Designing a nanobody against a thioredoxin-like fold domain-containing protein from Candidatus Desantisbacteria

Target sequence: MVVKIFGKDSCDVCKSMQEKFKIFLEHWNIAGRVEVKYHSIDTVDGLAEAALQDATNVPAIIIEKGGQELIRWQGRAVESKEFKPHFESLIKEGSLNLNK

Starting nanobody, numbered sequentially along the chain: EVQLVESGGGLVQPGGSLRLSCAASGFLFSLWYMSWVRQAPGKGLEWVATINLDGSSTDYVDSVKGRFTISRDNAKKSLYLQMNSLRAEDTAVYYCAREVDPGLFFDYRGQGTLVTVSS

The predicted pose of the binder on its target:
């Protein structure tokens, strides 16, 4: 699974969302199975990706699985209650102490 | 670096009131659920109250409902606990805590402030 976070260098909320996701994925013991990608729209590549995804209203967060968008949020911070449900199957697998 | 600094503890008589404060720094305070937890002398840590990002939703342990009020001021990066109708069983060190998994897990807490309720 991939979490795409779109932000800009002057956006403290955007950077805080990146940190927040990383902390929750580590707490849930799934950080090795979920990739977090941060794209700054202040860079050429980041702006191009944001334009491709229609994600220029930062902070924008997109959760993808197998290249397919599951959900997105734009223009606001996201609470753990809103994003935790999308990871619950991975969290349950991690809690079984299985080799990855 | 995340810092949480509690203040406002002291000695108070049963039935009295205190207001605890917590000053937060080193993180974007308005993006985090915050909690008060407490530890009575010789006992384990007890969750007291939780508040969401904008303060629109609060939750309390049953023993303090109707007596304690959690609040926050995001502009001042501050968390508060108004404690009314204090009882001897409220005697504890009170900690301000940042929640990772609301109601379940905290990653940071302060040094605490002591509240003693005694006649």
């Amino acid at each position: 699974m991939v979490v795409k976070i779109f932000g800009k260098d002057s956006c403290d909320v955007c950077k805080s969302m990146q940190e927040k996701f990383k902390i929750f994925l580590e707490h849930w013991n799934i950080a090795g199975r979920v990739e977090v990608k941060y794209h700054s729209i202040d860079t050429v590549d980041g702006l191009a990706e944001a334009a491709l995804q229609d994600a220029t209203n930062v902070p924008a967060i997109i959760i993808e699985k197998g290249g397919q968008e599951l959900i997105r949020w734009q223009g606001r911070a996201v609470e753990s209650k809103e994003f935790k449900p999308h990871f619950e199957s991975l969290i349950k697998e991690g809690s079984l102490n299985l080799n990855k | 670096e995340v810092q949480l600094v509690e203040s406002g503890g002291g000695l108070v008589q049963p039935g009295g009131s205190l207001r605890l404060s917590c000053a937060a720094s080193g993180f974007l305070f308005s993006l985090w659920y915050m909690s008060w937890v407490r530890q009575a002398p010789g006992k384990g840590l007890e969750w007291v109250a939780t508040i969401n990002l904008d303060g629109s939703s609060t939750d309390y342990v049953d023993s303090v409902k109707g007596r304690f009020t959690i609040s926050r001021d995001n502009a001042k990066k501050s968390l508060y606990l108004q404690m009314n109708s204090l009882r001897a069983e409220d005697t504890a060190v009170y900690y301000c805590a940042r929640e990772v998994d609301p109601g379940l897990f905290f990653d940071y807490r302060g040094q605490g402030t002591l509240v003693t309720v005694s006649s």

Every structure and outcome here is computed, and none comes from a binding experiment.

1. Problem: What does L31D, in the nanobody's CDR1, do to the starting design? Solution: It is predicted to weaken binding. Aspartate replaces a hydrophobic side chain with a negative charge, but neither design is placed reliably on the target, so contacts cannot explain the difference.

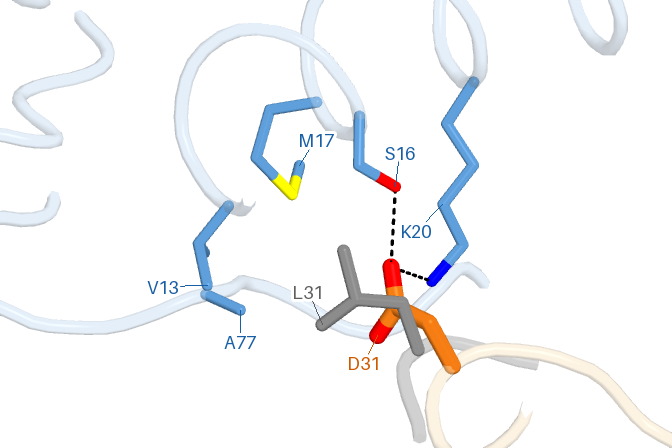
L31D, with the old side chain in gray, the new one in orange, and target V13, S16, M17, K20 and A77 in blue. Here and below, any dashes link polar atoms that lie close in one sampled model; the text follows the consensus of the predictions, so the two can differ.

2. Problem: How does a positive charge at the same position, L31K, fare? Solution: This mutation is also expected to reduce affinity. Again there is no dependable binding geometry to interpret, and the starting design remains the incumbent, the best design so far.

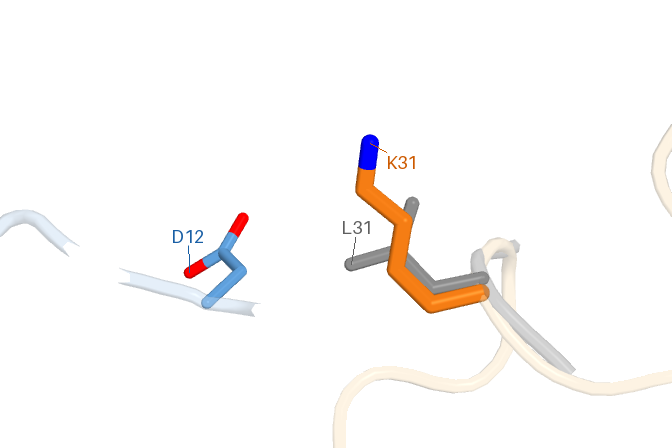
L31K and target D12, with the old binder laid onto the new pose.

3. Problem: What follows from L31F+W32Y+D101S, spanning CDR1 and CDR3? Solution: The predicted effect is negative. Position 31 becomes aromatic, position 32 gets a smaller ring system and position 101 loses its charge. The complex stays uncertain, and no single mutation can be blamed.

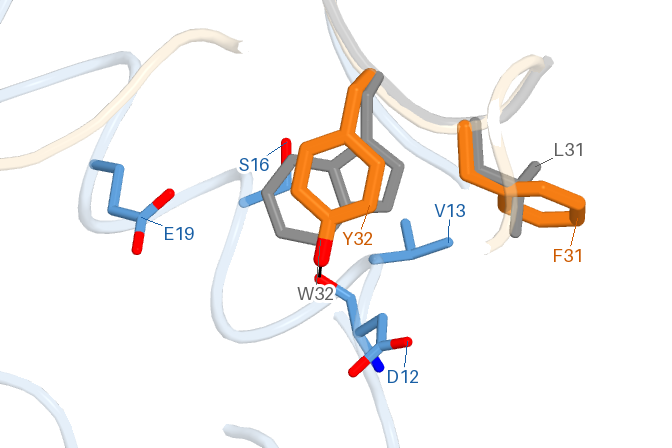
L31F+W32Y with target D12, V13, S16 and E19, the old binder laid onto the new pose.

4. Problem: What happens with L31I, which exchanges leucine for its isomer? Solution: It is predicted to strengthen binding, and this design becomes the incumbent. The nanobody now takes a definite position, with I31 lying against target S16 and A77 and its backbone hydrogen-bonded to target K20. Isoleucine branches closer to the backbone than leucine, which may help the loop fit this surface.

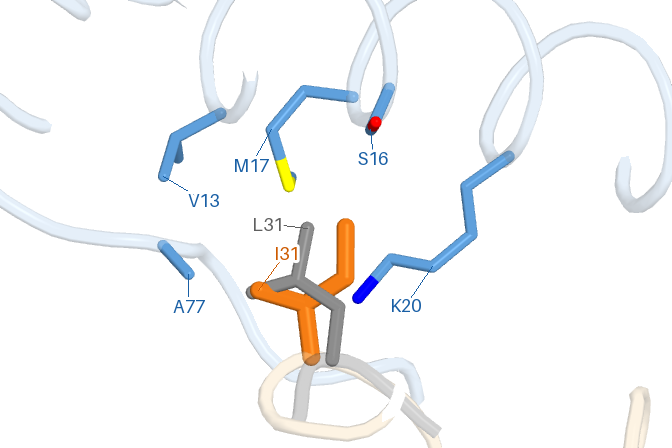
L31I among target V13, S16, M17, K20 and A77.

5. Problem: How does the new incumbent respond to F105A in CDR3? Solution: Predicted affinity is about unchanged, and the mutation is not kept. Phenylalanine rests on target H27, which alanine hardly reaches. Binder V100 and D101 also lose their packing with target I23 and H27, respectively, while binder P102 gains contact with target S80, perhaps in partial compensation.

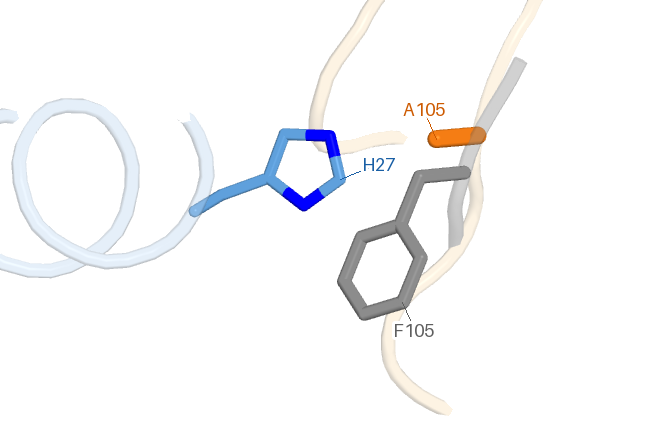
F105A beside target H27.

6. Problem: What is the effect of Y33W+N52Y+D101T, one mutation in each CDR? Solution: The variant is far less likely to bind, by the model. In the incumbent, Y33 hydrogen-bonds to target E79 and packs against it and K81, while N52 only grazes target E79. Binder D101 contacts target H27, hydrogen-bonds to W28 and forms a salt bridge with K84. The variant has no reliable placement. Crowding by larger rings and loss of the acid are both possible causes.

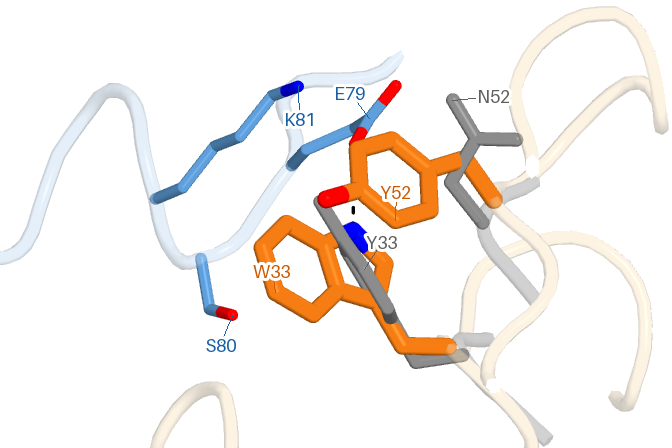
Y33W+N52Y near target E79, S80 and K81.

7. Problem: How does L28P+I31L+L104G compare with the incumbent? Solution: It is expected to reduce affinity. The model no longer settles on a complex. Proline replaces a leucine that lies against target V13 and S16, position 31 reverts to its starting residue, and glycine removes a CDR3 side chain that only brushes target K84. Round 4 makes the reversion a suspect, though this round does not isolate it.

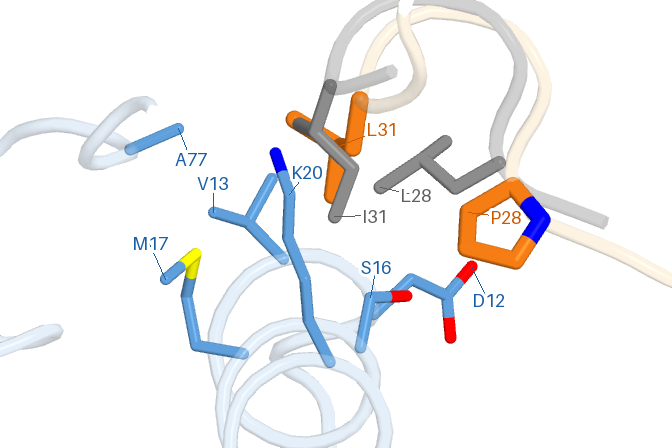
L28P+I31L with target D12, V13, S16, M17, K20 and A77.

8. Problem: What comes of L28N+Y33H+N52K in CDR1 and CDR2? Solution: The predicted effect is strongly negative. Polar asparagine replaces the leucine on target V13 and S16, and histidine replaces the tyrosine bonded to target E79. Lysine at binder position 52 could in principle pair with that glutamate, but no trustworthy complex emerges to show it.

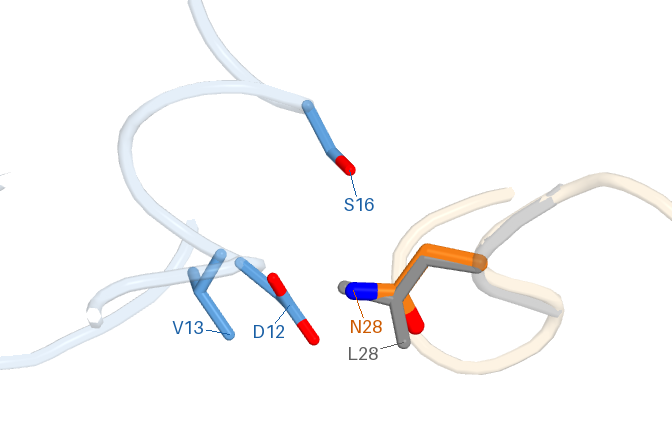
L28N with target D12, V13 and S16, the variant laid onto the earlier design's pose.

9. Problem: What does I31E do on its own? Solution: It is predicted to weaken binding greatly. The defined complex, in which isoleucine meets target S16 and A77, is lost. Target K20 might seem to invite an acid, but its hydrogen bond is to the binder's backbone. The side chain probably occupies a spot better suited to hydrocarbon than to charge.

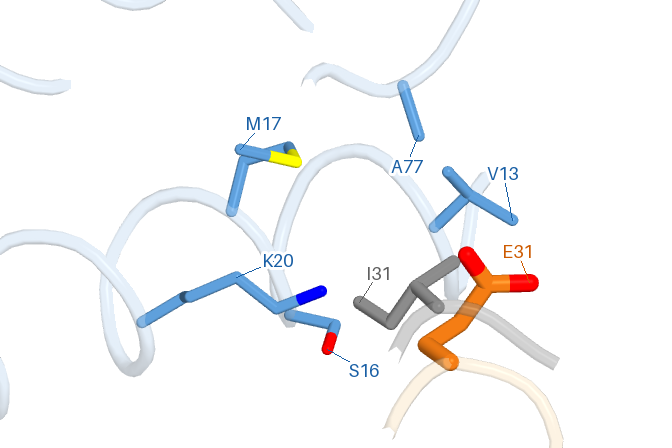
I31E among target V13, S16, M17, K20 and A77.

10. Problem: Where does L28P+N52S+P102D lead? Solution: A large drop in affinity is expected. Binder N52 and P102 have only glancing contact with target E79 and S80, respectively, whereas L28 sits against target V13 and S16. Adding one proline and removing another could reshape two loops, but the variant's placement is too uncertain to tell.

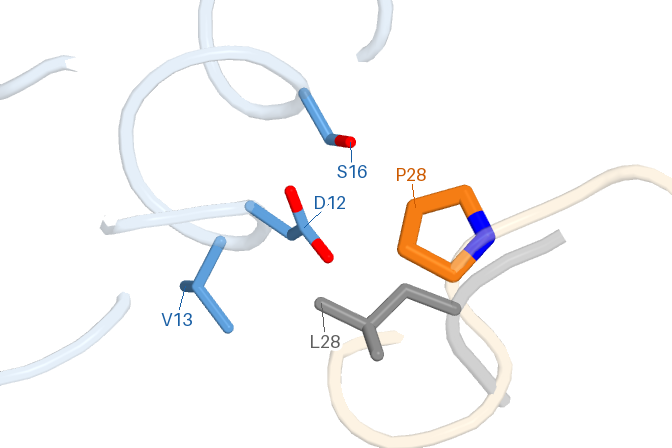
L28P near target D12, V13 and S16.

11. Problem: How does F105I fare in CDR3? Solution: Binding becomes less likely, by the model. The ring against target H27 is gone, and no convincing complex remains. Since alanine is tolerated in round 5, losing the ring is not a sufficient explanation. Isoleucine's branched shape may instead disturb the loop.

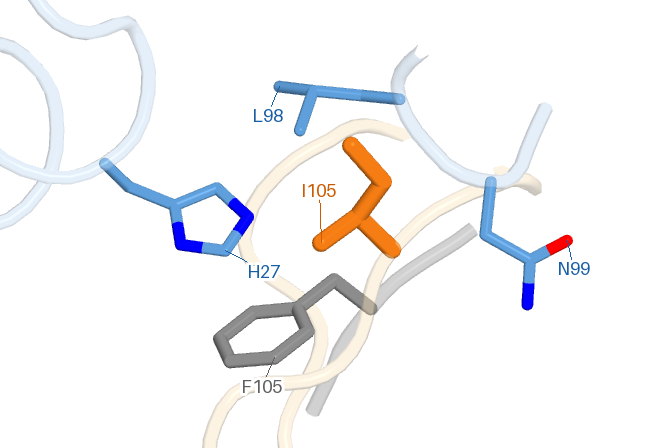
F105I with target H27, L98 and N99.

12. Problem: What is the result of S30R+D101E, in CDR1 and CDR3? Solution: The pair is expected to enhance affinity and is carried forward. Where S30 has no lasting contact, R30 forms a salt bridge with target D12, which binder L28 now touches too. The longer E101 keeps the bridge to target K84 and the packing on H27, and hydrogen-bonds to target H27 instead of W28. Binder D54 loses a close like-charge approach to target E79, although Y33 and V100 give up packing with target K81 and I23. Better charge matching is a plausible reason, but neither mutation is tested alone.

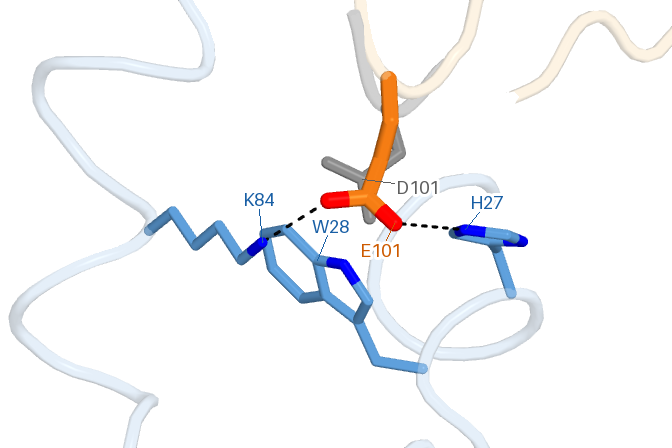
D101E with target H27, W28 and K84.

13. Problem: What does Y33A+E99A+L104D do to this incumbent? Solution: The predicted effect is positive, and all three mutations are kept. Alanine gives up Y33's hydrogen bond and packing with target E79, while CDR3 positions 99 and 104 have no stable contact before or after. The gains lie elsewhere: binder I31 reaches target M17, V100 regains target I23, and E101 hydrogen-bonds to target W28. The loops may be settling more closely, and the tyrosine is evidently dispensable in this combination.

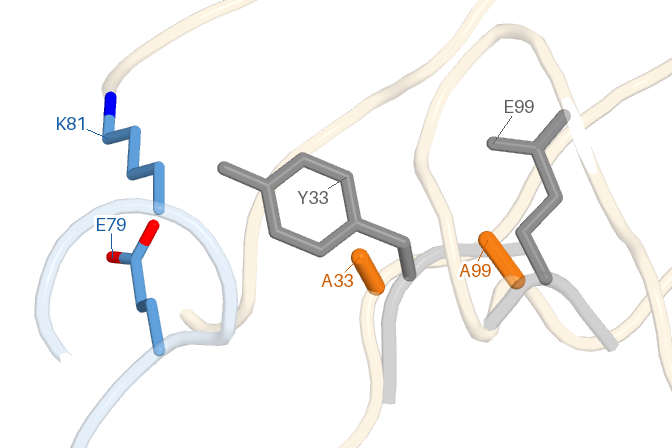
Y33A+E99A with target E79 and K81.

14. Problem: How does I31T+L53P+D107N, spread over the three CDRs, turn out? Solution: It is predicted to weaken binding sharply. T31 keeps the backbone bond to target K20 and adds a hydrogen bond to target S16, but loses isoleucine's packing with target V13, S16, M17 and A77. P53 still lies against target E79, and N107 still only skims target I23. Binder W32 and R98 gain contacts with target E19, and D104 with target H27. However, the R30 salt bridge goes, as does the packing of W32 on target F24 and V100 on target I23. The new contacts apparently do not repay these losses, though blame cannot be divided among the mutations.

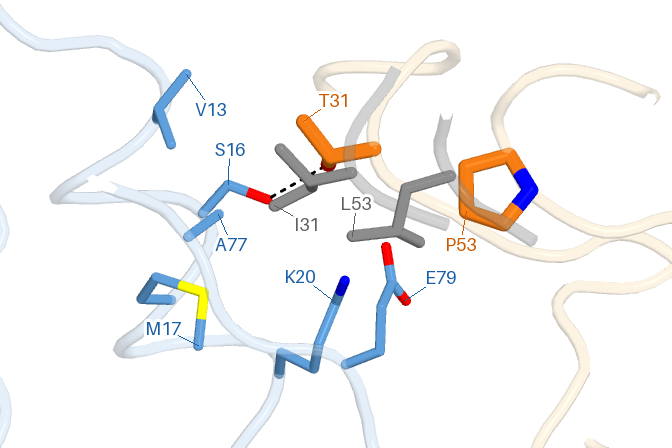
I31T+L53P with target V13, S16, M17, K20, A77 and E79.

15. Problem: What happens when CDR1 carries W32D? Solution: The mutation is expected to reduce affinity greatly. Tryptophan covers target K20, I23 and F24, whereas aspartate offers only a salt bridge to K20. The nanobody shifts: I31 leaves target M17, V100 moves from target I23 and H27 onto S80, and D104 bonds to target H27 and W28. An exposed charge pair is probably a poor substitute for a broad ring over this hydrophobic helix face.

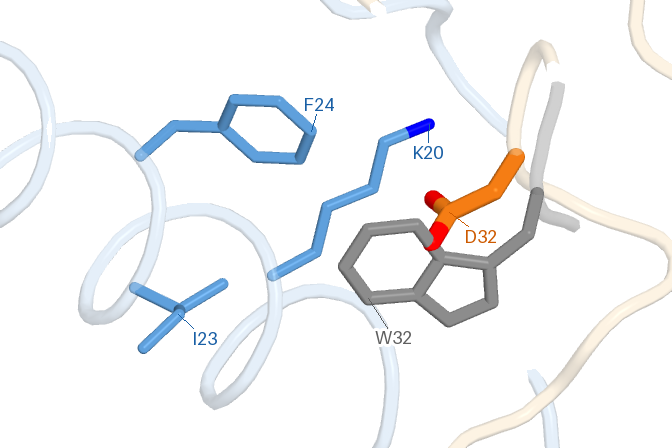
W32D beside target K20, I23 and F24.

16. Problem: What does I31L do by itself in the current incumbent? Solution: By the model, the design is much less likely to bind. Isoleucine fits against target V13, S16, M17 and A77, but with leucine no reliable complex forms. The two share size and hydrophobic character, so shape is the likely difference, in agreement with round 4.

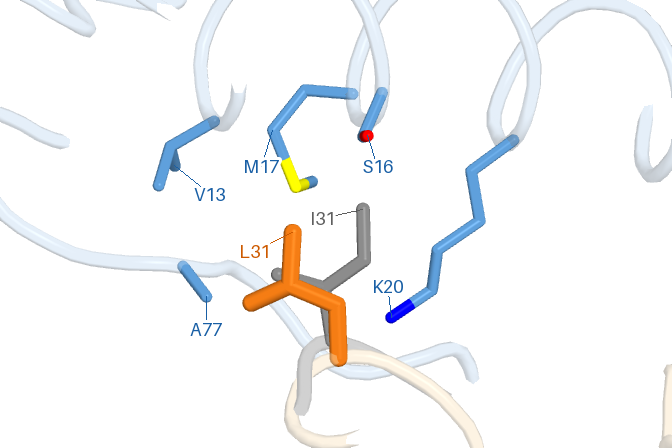
I31L among target V13, S16, M17, K20 and A77.

17. Problem: What is the effect of N52S alone, in CDR2? Solution: Predicted binding stays about level, and the incumbent stands. N52 by now hydrogen-bonds to target E79, which the shorter serine scarcely reaches. Binder D54 comes close to that like-charged glutamate, while binder S57 gains a hydrogen bond to target K81, which may offset the costs.

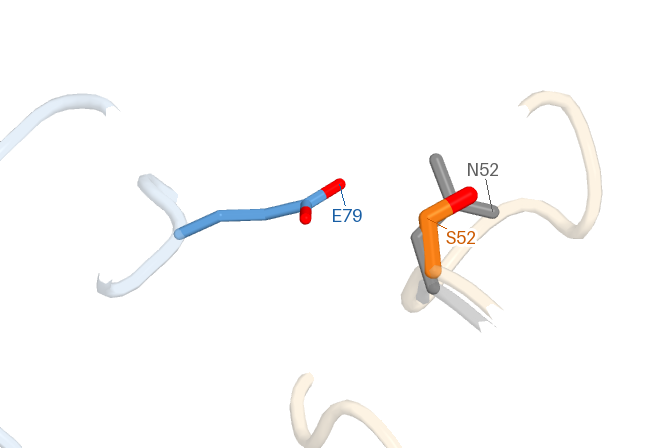
N52S beside target E79.

18. Problem: How does W32Y+L53R+F105L compare? Solution: Its predicted effect is strongly negative. Three packing residues change together: W32 on target K20, I23 and F24, L53 on target E79, and F105 on target H27. The variant cannot be placed with confidence, so no arginine pairing with E79 can be claimed. Round 15 suggests that losing tryptophan contributes, but the effects are not separated.

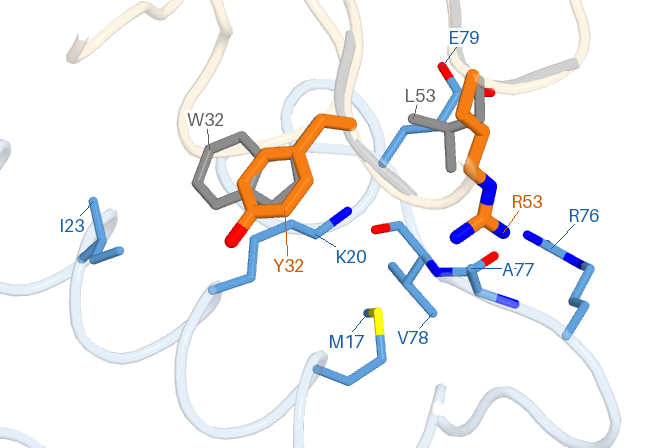
W32Y+L53R with target M17, K20, I23, R76, A77, V78 and E79, the variant laid onto the earlier design's pose.

19. Problem: What follows from D107G in CDR3? Solution: It is predicted to strengthen binding greatly, and the mutation is kept. Aspartate only brushes target I23 and glycine makes no steady contact, so the benefit appears indirect. Neighbouring F106 now packs against target I23 and F24, and D104 hydrogen-bonds to target H27. In exchange, V100 leaves target I23, F105 leaves target H27, and E101 loses its bond to target W28. Glycine's backbone freedom, or the removal of a charge near hydrophobic residues, may let the loop bring F106 into place.

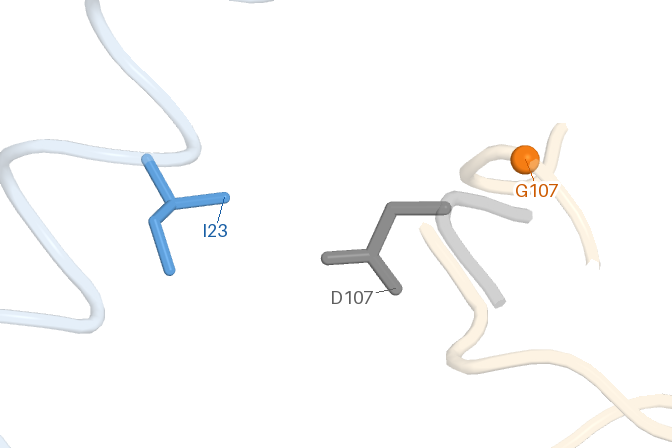
D107G near target I23.

The best design overall comes from round 19. It carries S30R+L31I+Y33A+E99A+D101E+L104D+D107G, has a confidently modelled interface, and is predicted to bind far better than the start.

Final sequence: EVQLVESGGGLVQPGGSLRLSCAASGFLFRIWAMSWVRQAPGKGLEWVATINLDGSSTDYVDSVKGRFTISRDNAKKSLYLQMNSLRAEDTAVYYCARAVEPGDFFGYRGQGTLVTVSS

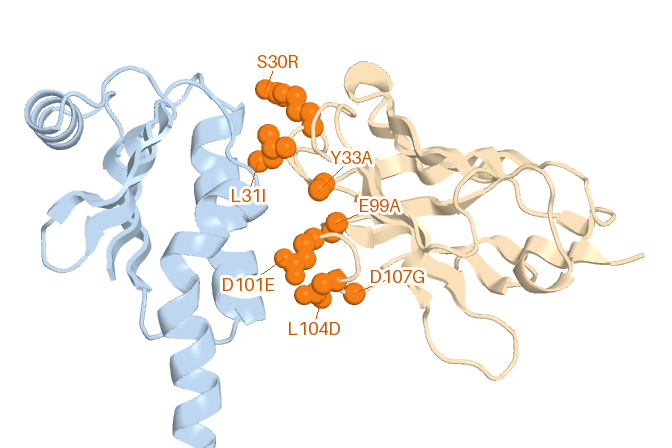
The whole final complex, with the target in pale blue, the binder in pale orange, and side chains that differ from the start as orange spheres.

The predictions favor a binder that covers the target's helical surface with well-fitted hydrophobic side chains. In CDR1, that means isoleucine at 31 against target V13, S16, M17 and loop residue A77, tryptophan at 32 over target K20, I23 and F24, and leucine at 28 beside target D12, V13 and S16. In CDR3, V100 and F106 together cover target I23, F24 and H27, apparently helped by glycine at 107, and the V100 backbone bonds to target S80.

Around this core, the favored design places arginine at 30 opposite target D12, glutamate at 101 opposite target K84, and aspartate at 104 by target H27, although each arrives alongside other mutations. Binder N52 and L53 meet target E79. Serine at 52 and alanine at 105 are tolerated in the designs where each is tried alone.

The predictions argue against leucine or a charged residue at 31, aspartate at 32 and isoleucine at 105. More broadly, they disfavor trading the hydrophobic packing of CDR1 for a hydrogen bond or salt bridge.